An exposed isoleucine, on a helix that also carries a run of glutamates, marks the binding site on the target, a DUF5071 domain-containing protein from Flavobacteriales. The binder is a three-helix miniprotein of 68 residues. All structures and outcomes here are computed predictions, not measurements.

Target sequence: MKNIKTLLPKDKLDDSNLEKIKLLNDSDLSQIVSELLTWTQDANWPVFRKIVEIIVARQDRFISEISKVFQTDDRIWKYWILTNICPKLSLENIDFLKKDFDNMVKVLPTDITDITDIEKEEIVELINTLRK

Starting binder: MSRSERRKAQEEAVARLKRRLAEEAGADPLEIRAALRMYLTIERQYPGRSPDSIAEEVFAEMVRAIRQ

In silico complex, binder last:
């Protein structure tokens, strides 16, 4: 039996199988959505844009995994998803994320010179813009 | 550079930037905050740049802005 995980990028430069991944049926694609989403952790990676295109095209398969990322404290990964994926999501998929957005906007930054607090404010601003 | 190595380098570069702004440029907390927002803007726009390279650009821009 062919292992669908062999299609995943081997490194940040490996886009050789992305067209095949885009055309997978839902069952096969679902086996790799979590690992495929990890390639959106850094917008500097050469595979980033093609991975984002696949995620947007197949967004119903990814929305649950996106919600899981929003429940972590990985502010950089959240930033790339909020800026490159969320503006292209359907209203139904944005609605799916409502609770995650509500949780992320209620942070209370306390130190104006702490870069992590500034990153949290950045995320709040992005979410508020998305929901306008 | 791994994501964790980059995060550590960022933390060190930002700590040095904040200290230099306060001690060499006399920056107040709001000016330091503005510098950190500029740092993040550059980092987001040029995610391949090293933290030290970004911090040097931010320092230079903030000194010009403070002395204007």
């Amino acid at each position: 039996m062919k292992n669908i995980k062999t299609l995943l990028p081997k490194d940040k430069l490996d886009d050789s199988n992305l067209e095949k991944i885009k055309l997978l049926n839902d069952s096969d694609l679902s086996q790799i959505v979590s690992e495929l989403l990890t390639w959106t952790q850094d917008a500097n990676w050469p595979v980033f844009r093609k991975i984002v295109e696949i995620i947007v095209a197949r967004q119903d398969r990814f929305i649950s995994e996106i919600s899981k990322v929003f429940q972590t404290d990985d502010r950089i990964w959240k930033y790339w998803i909020l800026t490159n994926i969320c503006p292209k999501l359907s209203l139904e998929n944005i609605d799916f994320l409502k609770k995650d957005f509500d949780n992320m906007v209620k942070v209370l930054p306390t130190d104006i010179t702490d870069i992590t607090d500034i990153e949290k404010e950045e995320i709040v601003e992005l979410i508020n813009t998305l929901r306008k | 550079m791994s994501r964790s190595e980059r995060r550590k380098a960022q933390e060190e570069a930002v700590a040095r930037l904040k200290r230099r702004l306060a001690e060499e440029a006399g920056a107040d907390p709001l000016e330091i905050r503005a510098a950190l927002r500029m740092y993040l803007t550059i980092e987001r726009q040029y995610p391949g740049r090293s933290p030290d390279s970004i911090a040097e650009e931010v320092f230079a821009e903030m000194v010009r802005a403070i002395r204007q």

Each variant adds mutations to the working design, the best binder so far, and is compared with it.

## Variant 1: Gln10Arg, Arg67Asn

Binder Gln10 only grazes target Ile115 and Glu119, and binder Arg67 has no lasting contact. Relative to the starting design, Gln10Arg with Arg67Asn is predicted to favor complex formation, and both are carried forward. Arg10 forms a salt bridge with target Glu119, while Asn67 stays off the interface, so the new charge pair is the likelier cause.

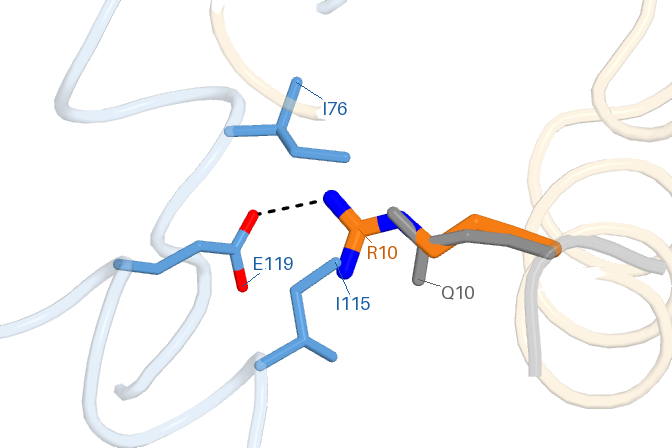
Gln10Arg, with the old side chain in gray, the new one in orange, and target Ile76, Ile115 and Glu119 in blue. Each close-up shows one of several predicted models, with close polar atoms joined by dashes; the text follows the consensus of the predictions, so the two can differ.

## Variant 2: Arg6Lys, Ala60Val

Neither Arg6 nor Ala60 of the binder touches the target consistently. In the computational screen, Arg6Lys with Ala60Val is predicted to leave binding about unchanged, and neither is kept. Lys6 pairs with target Asp42, but an exposed salt bridge may add little when water competes for both charges.

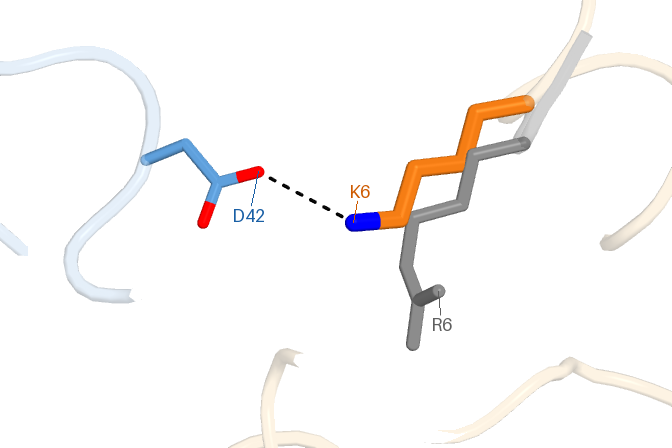
Arg6Lys beside target Asp42.

## Variant 3: Val14Ala, Ala25Leu, Glu43Gln

In the binder, Val14 rests against target Ile115, Ala25 is off the interface, and Glu43 lies near the like charge of target Glu119. All told, this variant is expected to bind more weakly, and it is dropped. Ala14 still reaches Ile115, while Leu25 and Gln43 have no stable partners. Binder Arg6 gains a salt bridge to target Asp42, but Glu119 loses binder Arg10 and now lies near binder Glu11. Thinner packing and poorer charge pairing may both contribute.

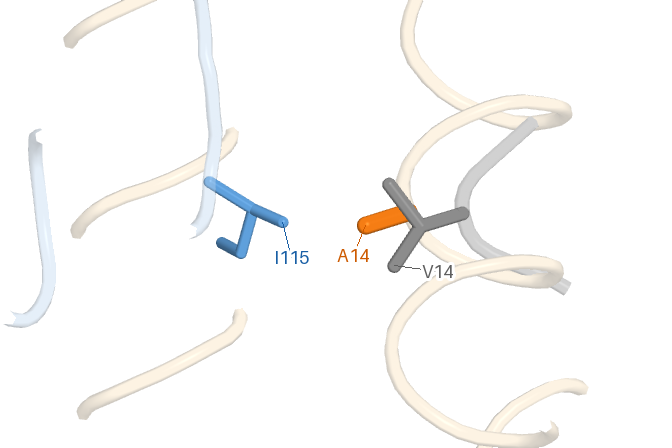
Val14Ala beside target Ile115.

## Variant 4: Arg3Tyr, Arg33Glu, Leu40Tyr

Binder Arg3 lies against target Gln41 and Trp45 and pairs with Asp74. Binder Arg33 touches target Ile112 and Ile118, hydrogen-bonds to the Ile112 backbone and pairs with Glu121. Binder Leu40 nestles among target Ile115, Ile118 and Glu119. Set against the working design, the variant's predicted binding is judged far worse, and it is rejected. No reliable bound structure emerges, though charge reversal near Glu121 and crowding by Tyr40 are plausible causes.

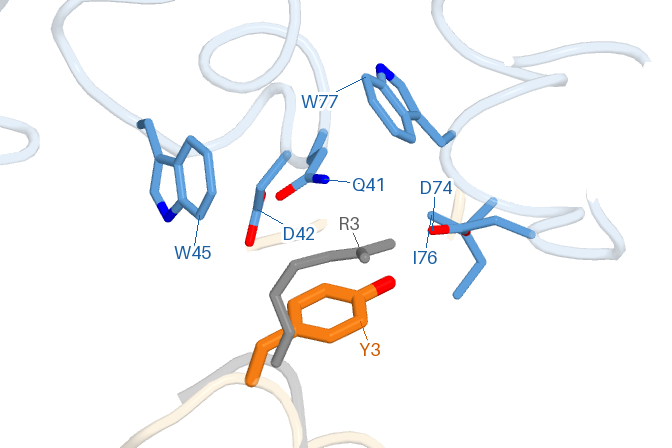
Arg3Tyr overlaid on the earlier pose, with target residues including Gln41, Trp45 and Asp74.

## Variant 5: Glu43Gln, Gln45Ala, Tyr46His

Binder Glu43 sits near target Glu119, while binder Gln45 and Tyr46 make no persistent contacts. The variant is predicted to bind worse and is set aside. Gln43 meets target Ile76, and the Ala45 backbone hydrogen-bonds to target Asn44. However, binder Arg44 loses its salt bridge to Glu119, and binder Pro47 leaves Asn44. This mixed exchange does not clearly explain the result.

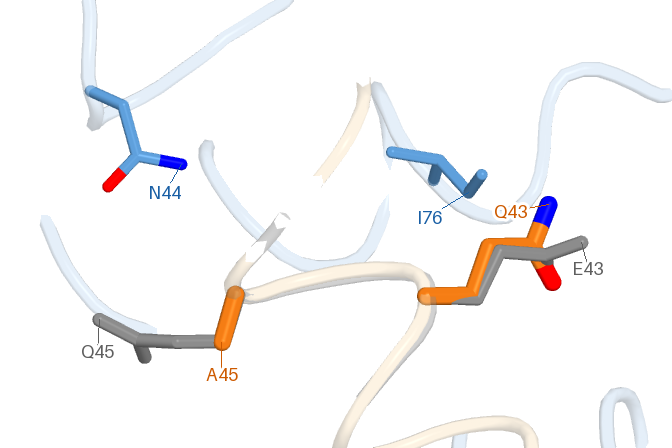
Glu43Gln and Gln45Ala with target Asn44 and Ile76, the old binder overlaid on the new pose.

## Variant 6: Arg33Ala, Leu40Lys, Pro47Phe

Binder Arg33 engages target Ile112, Ile118 and Glu121, binder Leu40 covers target Ile115, Ile118 and Glu119, and binder Pro47 touches target Ala43, Asn44 and Trp80. The modelled complex is likely much looser than with the working design, which stands. Ala33 retains only its packing against Ile112, and Phe47 still meets Asn44 and Trp80. Lys40 pairs with Glu119 in place of binder Arg44. Losing Arg33's polar bonds and putting a charge among isoleucines are probable costs.

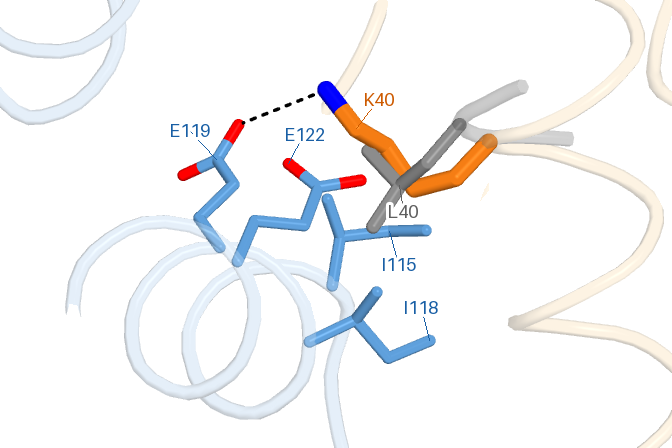
Leu40Lys among target Ile115, Ile118, Glu119 and Glu122.

## Variant 7: Ile32Gln, Arg33Tyr, Arg44Gly

Binder Ile32 touches target Thr113, binder Arg33 bonds to target Ile112 and Glu121, and binder Arg44 lies against target Tyr79 while pairing with Glu119 and Glu122. Relative to the working design, these mutations are predicted to strongly disfavor complex formation and are discarded. The binder cannot be placed with confidence. Removing arginines that face glutamates probably hurts, and glycine may also destabilize the helix.

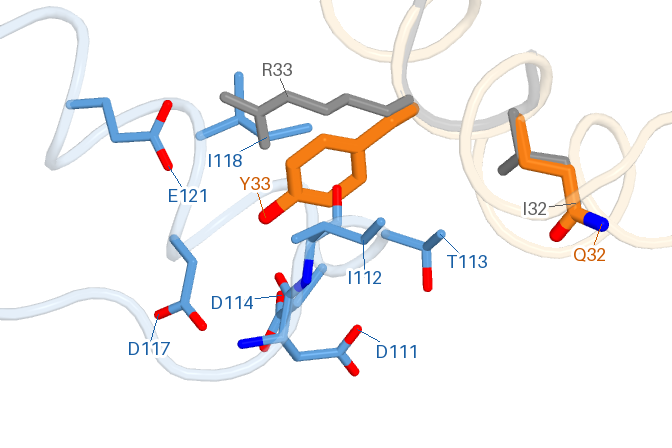
Arg33Tyr and Ile32Gln overlaid on the earlier pose, with target residues including Ile112, Thr113 and Glu121.

## Variant 8: Pro29Val, Leu30Glu, Glu43Gln

In the binder, Pro29 brushes target Ile112 and Thr113, Leu30 just reaches the same isoleucine, and Glu43 lies near target Glu119. The screen predicts that these mutations strengthen binding, and all three enter the working design. Val29 settles against Ile112, Gln43 meets target Ile76, and Glu30 has no regular partner.

Binder Arg10 gains packing with target Ile115 and a hydrogen bond to Thr116, and binder Arg37 replaces Arg33 against target Ile118. Binder Arg3 leaves target Gln41, and binder Arg44 releases Glu119. Added nonpolar contact and less repulsion may explain the gain, but Glu43Gln also appears in variants 3 and 5, so it does not guarantee one.

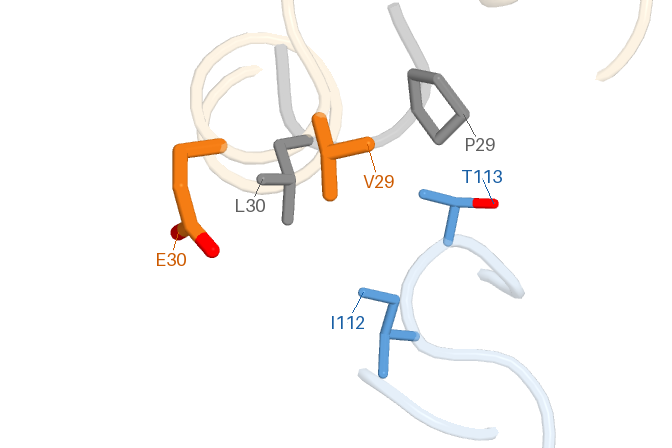
Pro29Val and Leu30Glu beside target Ile112 and Thr113.

## Variant 9: Arg3Glu, Tyr39Asn, Gln45Asn

Binder Arg3 now pairs with target Asp73, binder Tyr39 leans on target Ile115, and the backbone of binder Gln45 hydrogen-bonds to target Asn44. All told, the variant is expected to bind far more weakly and is not kept. Its placement is uncertain, but Glu3 could repel Asp73, and asparagine lacks the ring that covers Ile115.

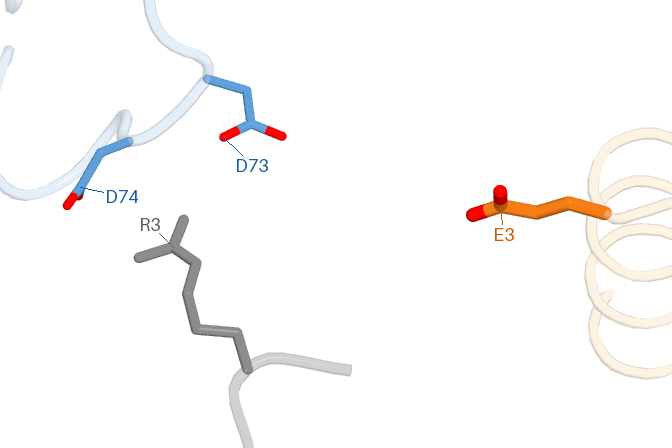
Arg3Glu overlaid on the earlier pose, with target Asp73 and Asp74.

## Variant 10: Val14Ala, Leu36Gln, Arg37Ala

Binder Val14 touches target Ile115, and binder Leu36 spans target Thr113, Ile115 and Ile118. Binder Arg37 lies along target Ile118 and pairs with Glu121, Glu122 and Glu125. Compared with the working design, the variant's computed binding is judged far worse, and it is dropped. There is no dependable model of the complex, but the mutations probably erode both the nonpolar center and the adjoining salt bridges.

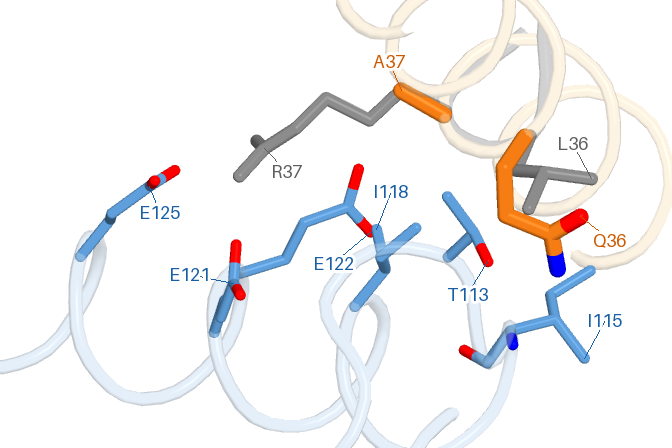
Arg37Ala and Leu36Gln overlaid on the earlier pose, with target residues including Ile115, Ile118, Glu122 and Glu125.

## Variant 11: Arg3Lys, Gln45Tyr, Pro47His

Binder Arg3 pairs with target Asp73, binder Gln45 bonds through its backbone to target Asn44, and binder Pro47 skims target Asp42 and Asn44. The variant is predicted to bind much worse and is rejected. No trustworthy pose results. Larger rings might crowd the target's loop, but the old contacts do not readily explain so large a loss.

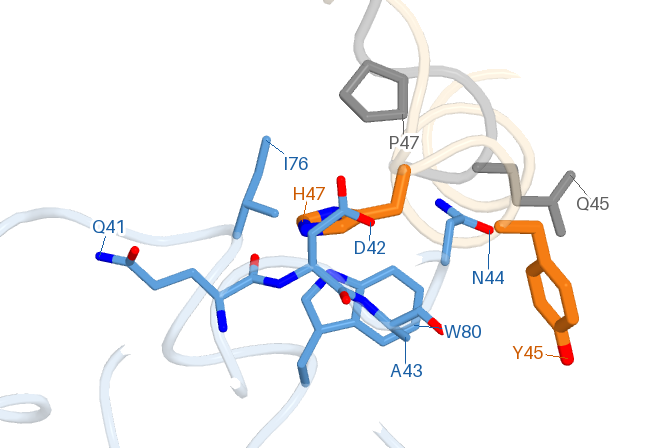
Gln45Tyr and Pro47His overlaid on the earlier pose, with target residues including Asp42, Asn44 and Trp80.

## Variant 12: Val14Ala, Ile32Met, Arg44Tyr

Binder Val14 and Ile32 touch target Ile115 and Thr113, respectively. Binder Arg44 lies against target Ile76, Tyr79 and Trp80, pairs with Glu122 and bonds through its backbone to Asn44. The modelled complex is likely far looser, so the working design stays. The binder shifts: Ala14 keeps Ile115, Met32 loses contact, and Tyr44 retains only Tyr79. Binder Arg10 and Leu36 also come away from Ile115. Tyrosine probably cannot replace arginine's combination of reach and charge, though the other mutations may contribute.

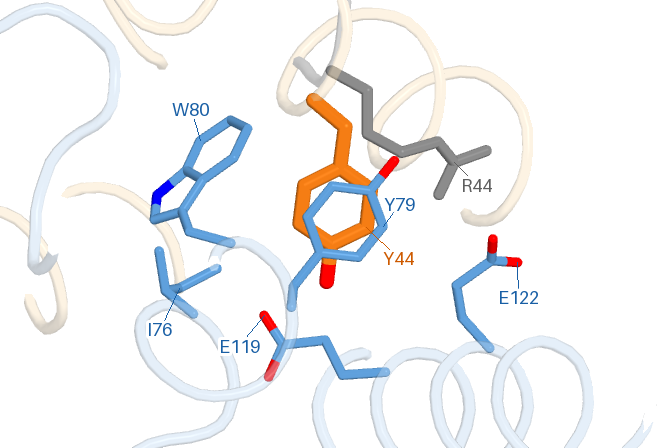
Arg44Tyr with target Ile76, Tyr79, Trp80, Glu119 and Glu122, the old binder overlaid on the new pose.

## Variant 13: Leu36Ala, Arg44Ile

Binder Leu36 covers target Thr113, Ile115 and Ile118, while binder Arg44 links the target's Tyr79 and Trp80 patch to Glu122. Relative to the working design, Leu36Ala with Arg44Ile is predicted to greatly disfavor complex formation, and neither is retained. The bound arrangement is unresolved. Alanine likely leaves a gap, and isoleucine cannot form a salt bridge.

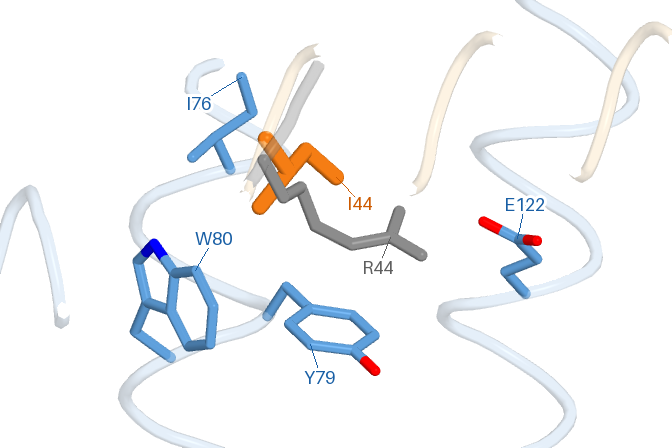
Arg44Ile overlaid on the earlier pose, with target Ile76, Tyr79, Trp80 and Glu122.

## Variant 14: Arg33Gln, Arg37Phe

Binder Arg33 bonds to target Ile112 and Glu121, and binder Arg37 pairs with target Glu121, Glu122 and Glu125. In the screen, Arg33Gln with Arg37Phe is predicted to weaken binding sharply, and both are discarded. No convincing complex is found. Both replacements are neutral, which suggests that this acidic stretch needs positive partners.

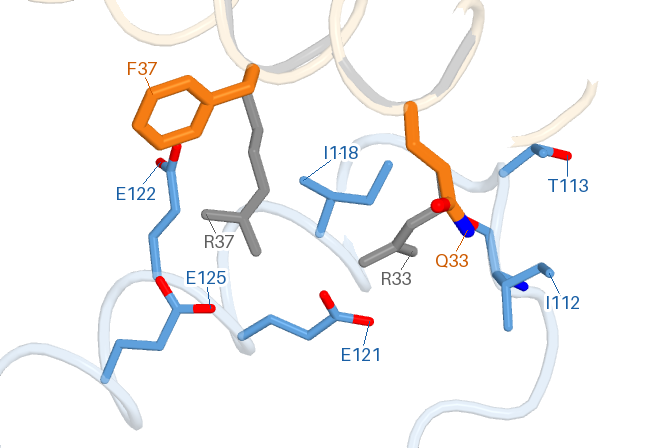
Arg37Phe and Arg33Gln overlaid on the earlier pose, with target residues including Ile112, Glu121, Glu122 and Glu125.

## Variant 15: Val14Ile, Pro47Lys

Binder Val14 sits against target Ile115, and binder Pro47 lightly touches target Asp42 and Asn44. Overall, the variant is expected to bind more weakly and is set aside. Ile14 keeps the Ile115 contact and Lys47 rests against Asp42, so the contacts offer no clear explanation.

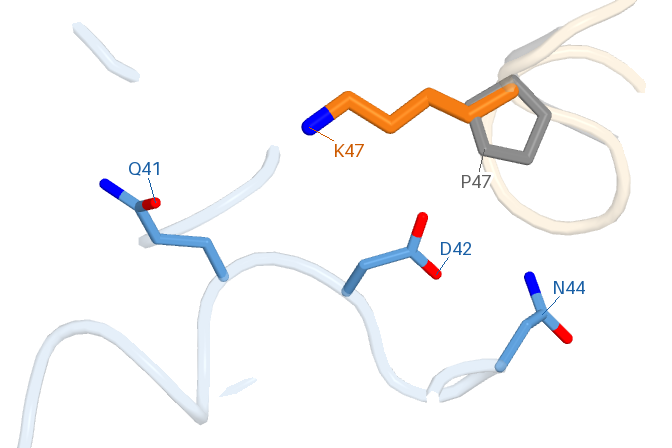
Pro47Lys beside target Gln41, Asp42 and Asn44.

## Variant 16: Lys18His, Arg33His, Leu40Met

Binder Lys18 and Arg33 hydrogen-bond to the backbone of target Thr113 and Ile112, respectively, and Arg33 also pairs with target Glu121. Binder Leu40 fits among target Ile115, Ile118 and Glu119. Against the working design, predicted binding is judged far worse, and the variant is dropped. Its contacts cannot be assigned reliably. Histidine, shorter and mostly uncharged, may fail to preserve the polar bonds.

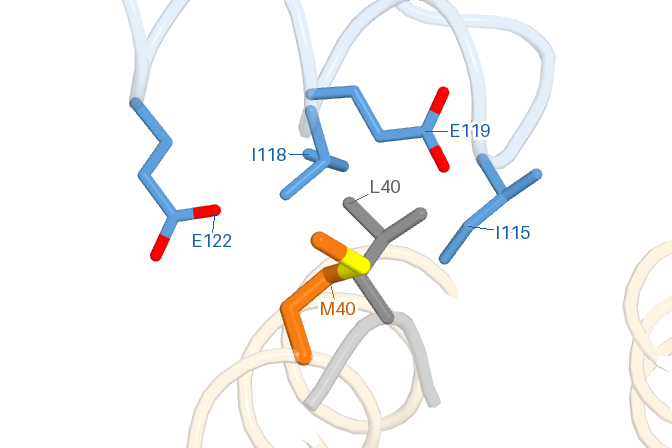
Leu40Met with target Ile115, Ile118, Glu119 and Glu122.

## Variant 17: Arg33Phe, Leu40Ser

Binder Arg33 holds target Ile112 and Glu121, while binder Leu40 covers target Ile115, Ile118 and Glu119. The variant is predicted to bind far worse and is not adopted. No clear binding mode emerges. Phenylalanine lacks arginine's polar tip, and serine is probably too small and polar for the isoleucine patch.

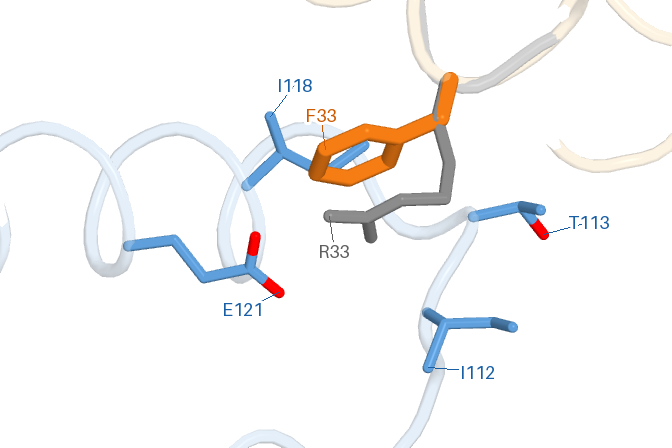
Arg33Phe overlaid on the earlier pose, with target Ile112, Thr113, Ile118 and Glu121.

## Variant 18: Lys18Glu, Arg37Leu, Leu40Phe

Binder Lys18 bonds to the backbone of target Thr113, binder Arg37 pairs with target Glu121, Glu122 and Glu125, and binder Leu40 sits on the target's isoleucine patch. The computed complex is likely much looser than with the working design, which is retained. Without a reliable pose, the causes are conjecture: Glu18 cannot donate lysine's hydrogen bond, Leu37 has no charge, and Phe40 may be too bulky.

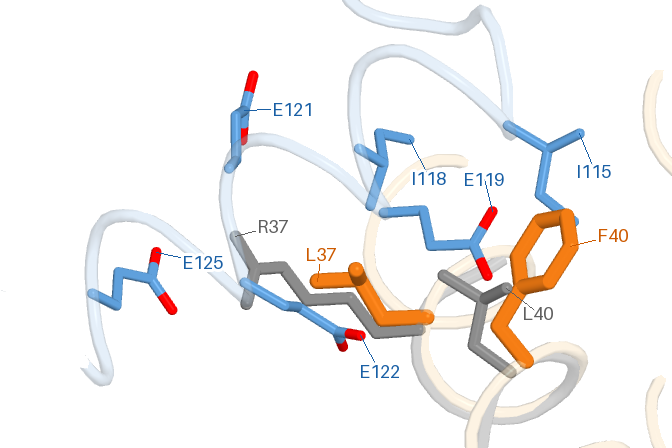
Arg37Leu and Leu40Phe overlaid on the earlier pose, with target residues including Ile115, Ile118, Glu122 and Glu125.

## What the target wants

The best design overall is variant 8, which carries Gln10Arg, Pro29Val, Leu30Glu, Glu43Gln and Arg67Asn. It is predicted to bind better than the start, and its interface is modelled with confidence.

Final binder: MSRSERRKAREEAVARLKRRLAEEAGADVEEIRAALRMYLTIQRQYPGRSPDSIAEEVFAEMVRAINQ

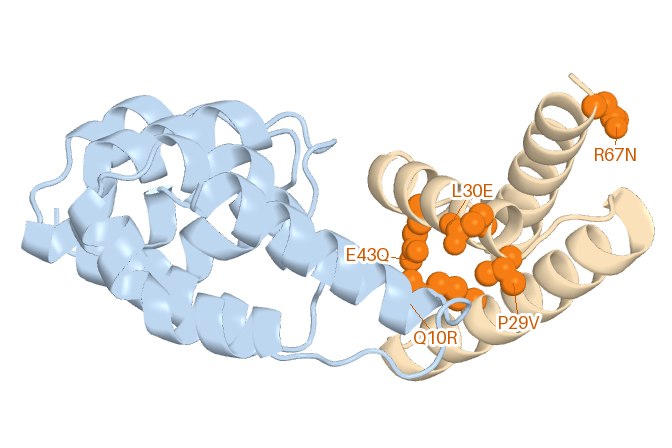
The final complex, with the target in pale blue, the binder in pale orange, and side chains that differ from the start as orange spheres.

Every variant combines mutations, so preferences at single positions are inferred. The predictions favor a nonpolar center, with binder Val14, Leu36, Tyr39 and Leu40 around target Ile115 and both leucines reaching target Ile118. Binder Val29 and Ile32 extend this cover to target Ile112 and Thr113.

Around that center, they favor long, positive side chains on the binder: Arg10 for target Glu119, Arg33 for target Glu121 and the Ile112 backbone, Arg37 for target Glu121, Glu122 and Glu125, and Arg44 for target Glu122 and the neighboring aromatic patch. Binder Lys18 and Arg3 add polar contacts at the edges, and neutral Gln43 fits against target Ile76 in the best design.

The predictions argue against removing those arginines, swapping positive contact residues for acidic ones, shrinking the nonpolar side chains, or replacing Leu36 or Leu40. Variants that alter binder Gln45 or Pro47 also fare worse, for less clear reasons, so the predictions favor leaving both in place.